Designing a minibinder for a DUF4174 domain-containing protein from Motilimonas

Target sequence: MALSDWLCGLTLMGVSISAQAEKLETLASLQWSARVIVVWSEQDPRATIDLLNQEQAYLDERHVVWFVVHKAKLLSNYGGEIAPNFVANLNRMYPQEKGAVWLIGKDGGVKQTAQALNLDAIYGQIDAMPMRQREMQR

Starting binder sequence: RRRLSRTARRVRRILRRYLRNLSPRIRRIFRRNGITPQDVLDDFDATSDFLEEELEEVAEIENEEGFLLSILRLVFGP

This is the structural model for those sequences.
């Protein structure tokens, strides 16, 4: 039956795709691919999410991936799968008690911590980085 | 500057060798970030005087990706 062969092929390709998708456990796999903003939101994050979505073009231009955490729930512009231990790993590496907002550079280093999200300040800091200036000239 | 230390000259020779034949992963990193091999050499030359102790550690790295990514971190900043 030719139908079985065609559908079986698609199913096996789906399994292969799932096996290729490594789940994000830490920011390590984003190193040299993205800058990262981590936001620990004690209040309802809706306004923060709306702002980040409105600013998506400016964030994408700067290769920024963002994560907003509220009551252990996570929202992000990251397109891949996220591992169950990711939020715990973020809190261990970037403790919410030491800052509500974190900017991590492409080298994996912390560049800024703050108590509130200020995208204009973040854009100014990113745009001063040598790697960013090369990106803008390409 | 015009004259590099002995360690910086050694690191620069190794760097040039790796830059001539980049692995596919490193080429993708360079492409995504708008970096050319010449950019790396130019920025290395501009900053190596400030990095002497770090360069001694980098000189001991025996693999291309470890070496090059350490150089990128030192040269292009955190």
């Amino acid at each position: 039956m030719a139908l079985s062969d065609w559908l079986c092929g698609l199913t096996l390709m789906g399994v292969s795709i799932s096996a290729q998708a490594e789940k994000l456990e830490t920011l390590a796999s984003l190193q040299w691919s993205a800058r990262v903003i981590v936001v620990w939101s004690e209040q309802d994050p809706r306004a923060t999410i709306d702002l980040l979505n409105q600013e998506q073009a400016y964030l994408d231009e700067r290769h920024v991936v963002w994560f907003v955490v509220h009551k252990a729930k996570l929202l992000s512009n990251y397109g891949g799968e996220i591992a169950p231990n990711f939020v715990a790993n973020l809190n261990r590496m970037y403790p919410q008690e030491k800052g509500a907002v974190w900017l991590i550079g492409k080298d994996g280093g912390v560049k800024q911590t703050a108590q509130a999200l200020n995208l204009d300040a973040i854009y100014g800091q990113i745009d001063a980085m040598p790697m960013r200036q090369r990106e803008m000239q390409r | 500057r015009r004259r590099l230390s002995r360690t910086a000259r050694r690191v620069r020779r190794i760097l040039r060798r790796y830059l001539r034949n980049l692995s596919p992963r490193i080429r993708r990193i360079f492409r995504r970030n708008g970096i050319t091999p010449q950019d790396v050499l130019d920025d290395f030359d501009a900053t190596s005087d400030f990095l002497e102790e770090e360069l001694e550690e980098v000189a001991e790295i025996e693999n291309e990706e470890g070496f090059l990514l350490s150089i990128l971190r030192l040269v292009f900043g955190p």

All structures and binding outcomes here are a model's predictions, not measurements.

With the starting binder as the baseline, what comes of changing Asn33 to Val in helix 2 and Leu72 to Tyr in helix 4? By the model, binding becomes less likely, and both replacements are dropped. Asn33 had hydrogen-bonded to the target's Lys106 and Trp32 backbone, while Leu72 lay against Trp32. The variant has no reliable pose. Valine's inability to make those bonds or tyrosine's bulk could be responsible.

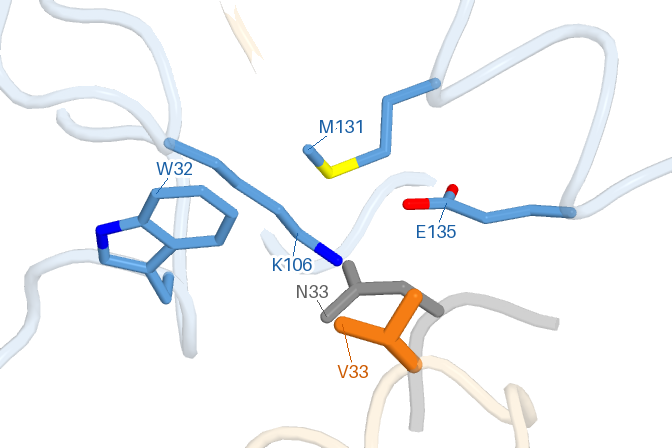
Asn33 to Val near target Trp32, Lys106 and Met131, with the old side chain gray, the new one orange and target residues blue. Only one of the repeated predictions is pictured each time, with dashes for its possible hydrogen bonds; the description keeps to bonds found in a majority of the models.

How does the binder fare with Gly34 to Val, in a loop, and Pro78 to Arg, at its tail? It is predicted to be about as likely to bind, so the baseline stays. Val34 rests against target Arg138, and its backbone hydrogen bond shifts from that residue to Arg134. Arg78, like the proline, only grazes the target. Salt bridges from binder Asp43 and Arg73 disappear, perhaps offsetting any gain.

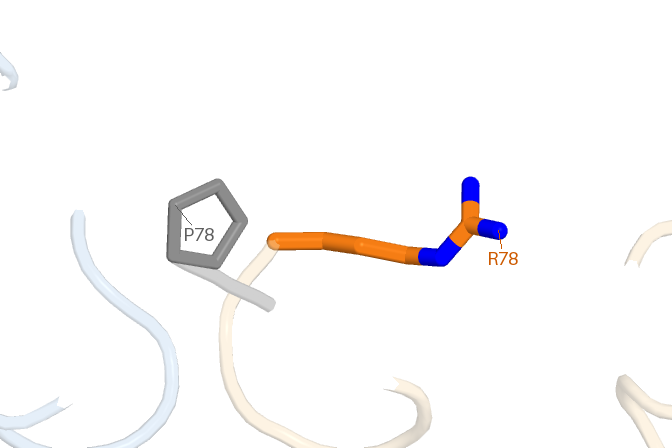
Pro78 to Arg, with the old binder laid onto the new pose.

What about Arg32 to Gln in the binder's helix 2? The modelled chance of binding hardly moves, and arginine stays. It hydrogen-bonds to the target's Ser33 backbone but sits near the similarly charged Lys106. Glutamine merely brushes the surface, so losing both the bond and the repulsion may even out.

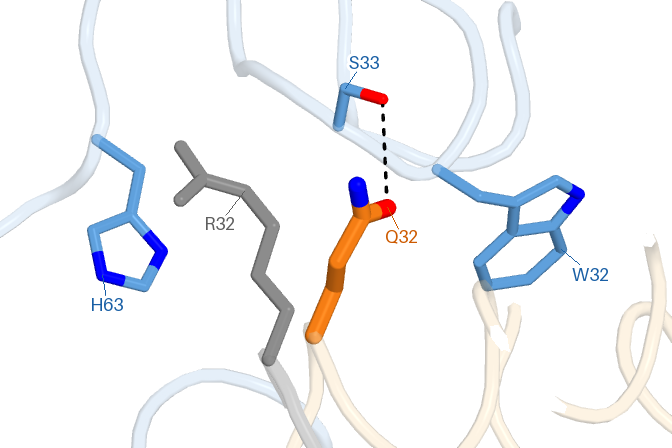
Arg32 to Gln beside target Trp32, Ser33 and His63.

What does Phe76 to Asp, in helix 4, do? The model finds this binder more likely to bind, and it becomes the baseline. Phenylalanine lay against target Met131 and Arg134. Aspartate still touches Met131, adds a backbone hydrogen bond with it and forms a salt bridge with Arg134. Binder Pro78 also gains a backbone bond with target Lys106, so a better seated tail may contribute alongside the charge pairing.

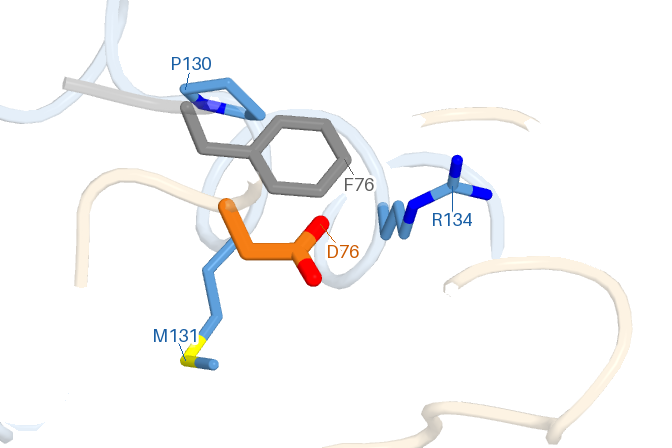
Phe76 to Asp near target Pro130, Met131 and Arg134.

The next round pairs Gly34 to Gln with Ile35 to Leu in the same loop; how does it go? Predicted binding is more likely, and both replacements enter the baseline. Glycine had no lasting contact, whereas Gln34 leans on target Arg138 and hydrogen-bonds to it through its own backbone. Leu35 touches Met131 as isoleucine did, and binder Asp39 gains a salt bridge with Arg138. The loop may fit more snugly, though neither replacement can be credited alone.

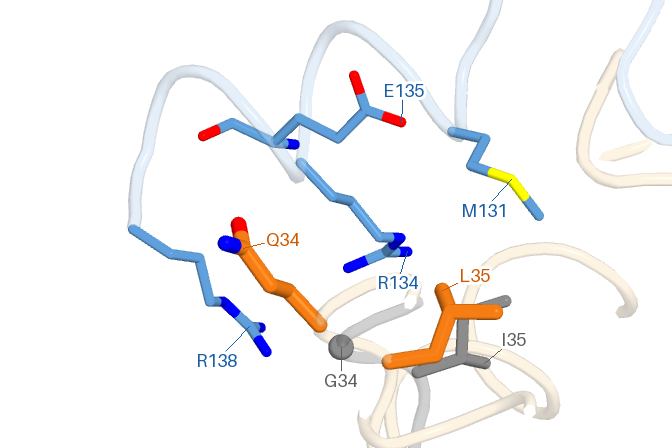
Gly34 to Gln and Ile35 to Leu beside target Met131, Arg134 and Arg138.

What follows from Gly77 to Val in the tail? The model rates binding about equally likely, and glycine remains. Valine settles against target Met129 and Pro130, which glycine only skimmed, but extra nonpolar contact here apparently adds little.

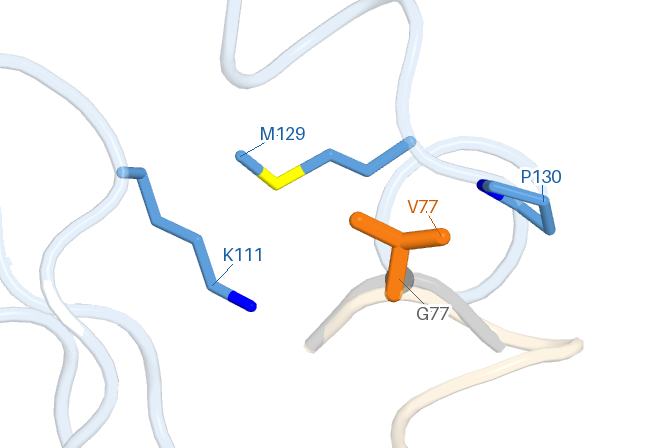
Gly77 to Val near target Lys111, Met129 and Pro130.

And Asn33 to Tyr, in helix 2? This binder is far less likely to bind, by the model, and is set aside. Asparagine bonded to target Lys106 and the Trp32 backbone while touching Met131; with tyrosine, no dependable pose emerges. Together with the earlier valine variant, this suggests that the site needs a compact amide able to reach both bonding partners.

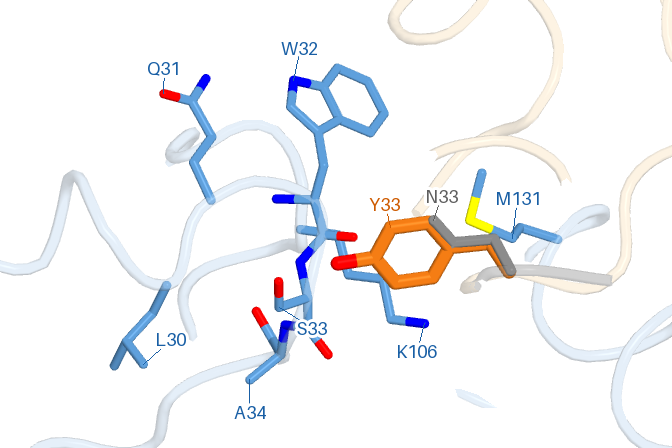
Asn33 to Tyr, laid onto the earlier pose, among target Trp32, Lys106 and Met131.

How does Gly77 to Asp turn out in the tail? Binding becomes more likely in the prediction, making this the new baseline. Where glycine scarcely met the target, aspartate hydrogen-bonds to the backbone of Lys106 and Asp107, and its own backbone bonds to Lys111. Binder Pro78 moves from Trp32, Arg35 and Lys106 toward Lys111 and Pro130. These polar contacts, which valine's side chain cannot offer, seem to outweigh the nearby negative charge of Asp107.

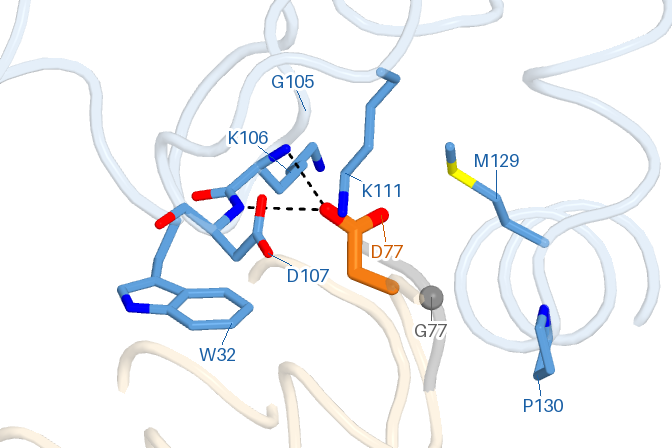
Gly77 to Asp beside target Lys106, Asp107 and Lys111.

What happens when helix 4 takes both Leu72 to His and Asp76 to Met? The predicted likelihood of binding falls sharply, and neither is kept. Leu72 had rested on target Trp32 and Asp76 on Met131, but the variant cannot be placed with confidence. Polar histidine may suit the tryptophan poorly. Both variants that replace Leu72 fare worse, though each carries another change, so the cause is uncertain.

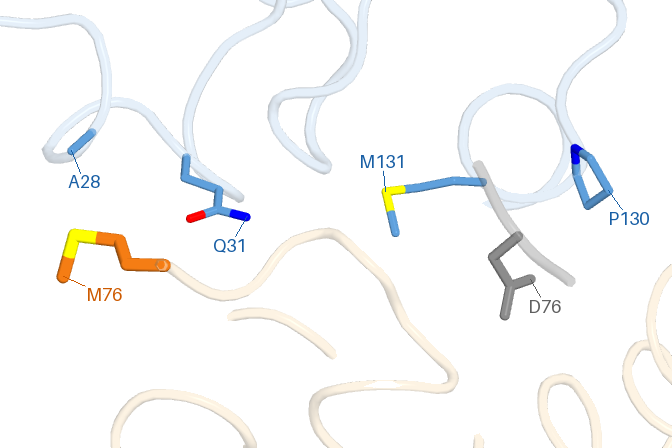
Asp76 to Met, laid onto the earlier pose, near target Pro130 and Met131.

What is the effect of Gln34 to Glu in the loop, with Asp39 to Ser in helix 3? The model considers binding much less likely, so the baseline holds. Glu34 gains a salt bridge with target Arg138. Ser39 still touches Arg134 and bonds to it through the binder's backbone, but aspartate's bridges to both arginines are gone. Losing that well-placed charge is a plausible cause, although the pair leaves this unproven.

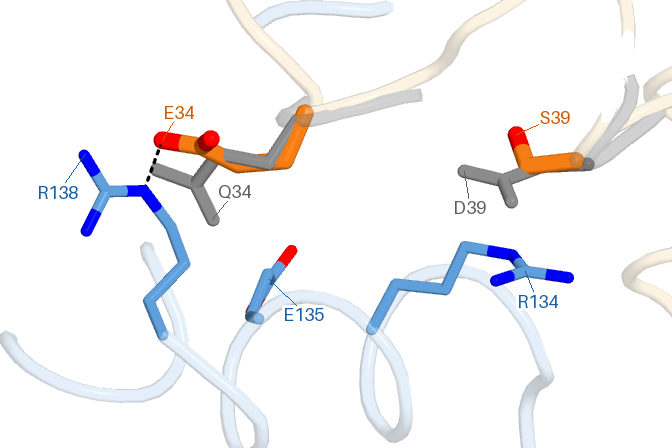
Gln34 to Glu and Asp39 to Ser beside target Arg134 and Arg138.

Where does Asp76 to Phe, restoring the original helix 4 residue, lead? To a binder the model judges more likely to bind, which becomes the baseline. The outgoing aspartate no longer bridged to target Arg134, and phenylalanine keeps its packing and backbone bond with Met131. Binder Pro78 returns to Trp32, Arg35 and Lys106, while Asp77 releases the Lys106 and Asp107 backbone. Since the opposite swap helped earlier, the preference probably depends on context, perhaps on having an acid next door at 77.

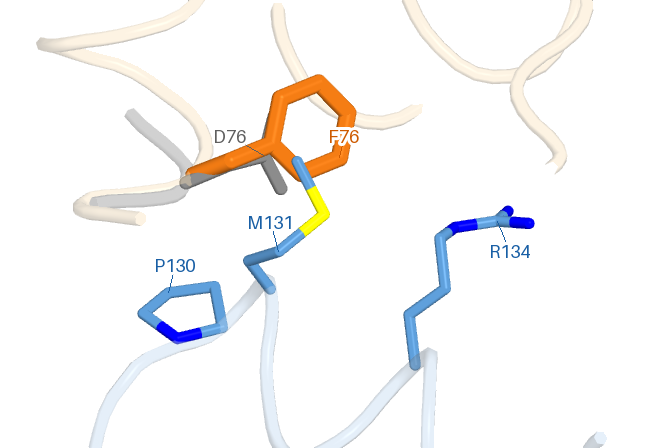
Asp76 to Phe near target Pro130, Met131 and Arg134.

How does Gln34 to Gly play out in the loop? Modelled binding is about as likely as before, and glutamine is retained. Both residues only graze target Arg138, so this side chain seems to contribute little by now.

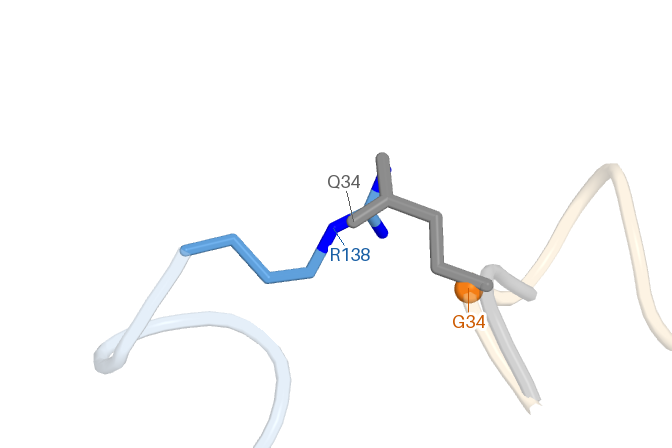
Gln34 to Gly beside target Arg138.

What does the model make of Leu69 to Glu in helix 4? It finds binding far less likely, and leucine stays. Leu69 sat against target Trp32, and the variant lacks a trustworthy pose. A charged group probably cannot stand in for a hydrophobic one against that ring.

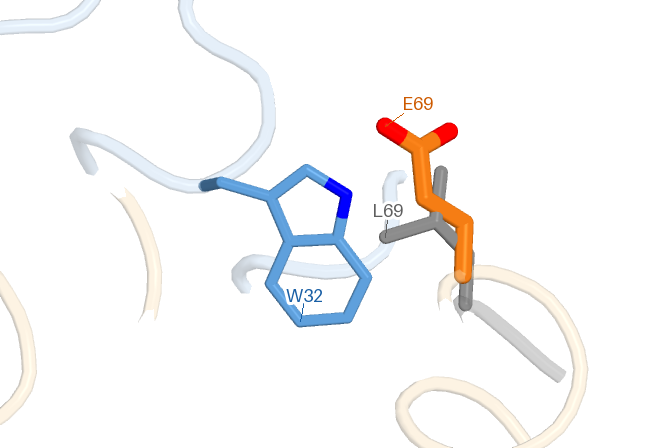
Leu69 to Glu beside target Trp32.

What does Arg32 to Gln in helix 2 do on this baseline? The predicted chance of binding is essentially unchanged, and the replacement is not adopted. Arginine hydrogen-bonds to target Ser33, while glutamine makes only glancing contact with Ser33 and Trp32. That bond appears dispensable.

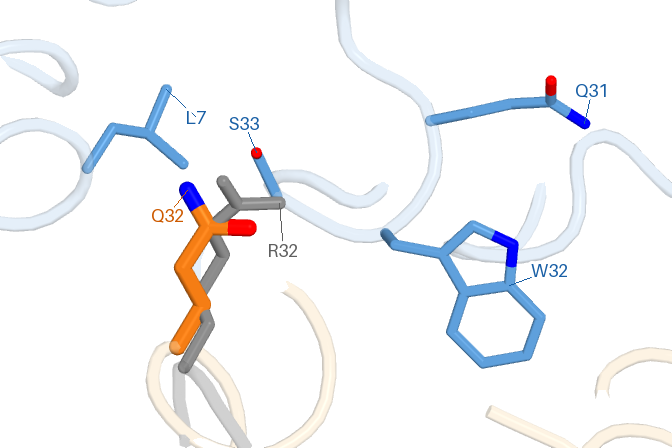
Arg32 to Gln near target Gln31, Trp32 and Ser33.

And Arg25 to Gln, further back along helix 2? The binder is no more or less likely to bind, by the model, so the baseline stands. Arginine only skims target Gln31 and glutamine makes no lasting contact, suggesting that this position is peripheral.

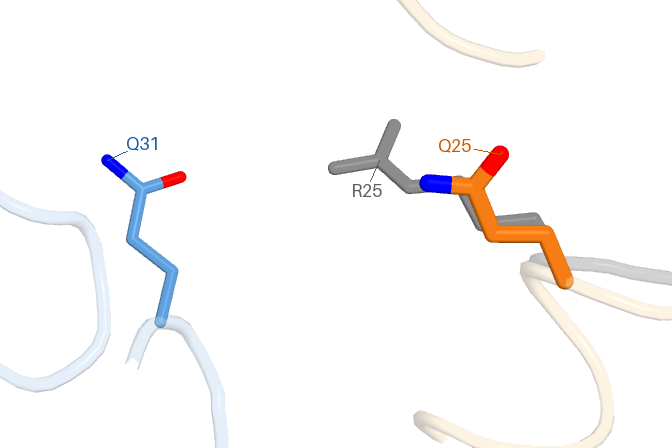
Arg25 to Gln near target Gln31.

What comes of Pro78 to Gln at the binder's tip? Binding is predicted to be much less likely, and proline stays. It nestled against target Trp32, Asp107 and Met131, with backbone bonds to Arg35 and Lys106; glutamine leaves no convincing pose. The rigid ring probably holds the tail in place. Arginine was tolerated here earlier, alongside Val34, but the proline then hardly touched the target.

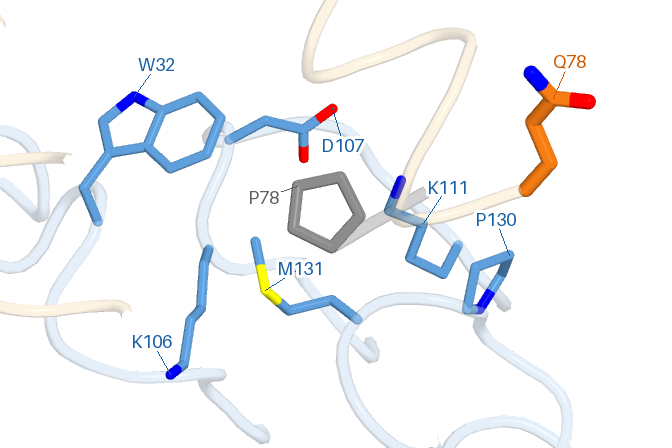
Pro78 to Gln, laid onto the earlier pose, among target Trp32, Lys106, Asp107 and Met131.

The best design overall carries Gly34 to Gln, Ile35 to Leu and Gly77 to Asp, with Phe76 restored. By the model, it is far more likely to bind than the starting binder, and its interface is confidently predicted.

Final binder sequence: RRRLSRTARRVRRILRRYLRNLSPRIRRIFRRNQLTPQDVLDDFDATSDFLEEELEEVAEIENEEGFLLSILRLVFDP

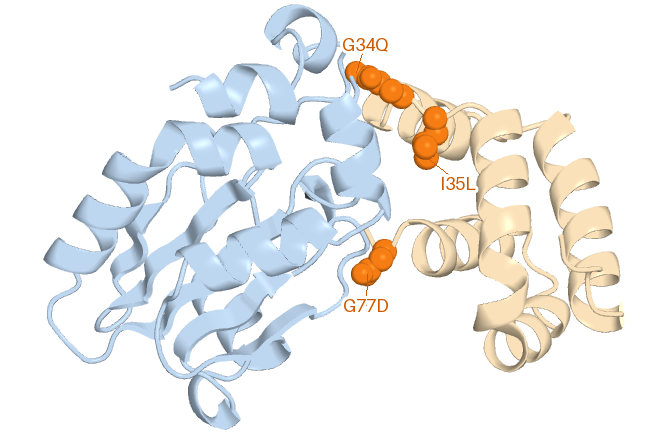
The final complex, with the target pale blue, the binder pale orange and side chains that differ from the start as orange spheres.

The predictions favor hydrophobic side chains around the target's Trp32, supplied by binder Ile29, Leu69 and Leu72, and a small amide at 33 to bond with Lys106 and the Trp32 backbone. The favored design also pairs opposite charges: binder Asp39 with target Arg134, Arg73 with Asp107, and Asp77 with Lys111. With Asp77 present, phenylalanine is preferred at 76 against Met131, and proline at 78 appears to anchor the tail. Binder positions 25, 32 and 34 look more forgiving. The predictions argue against an acid at 69, a bulky ring at 33 and glutamine in place of a seated Pro78 and, less certainly, against replacing Leu72 or removing the charge at 39.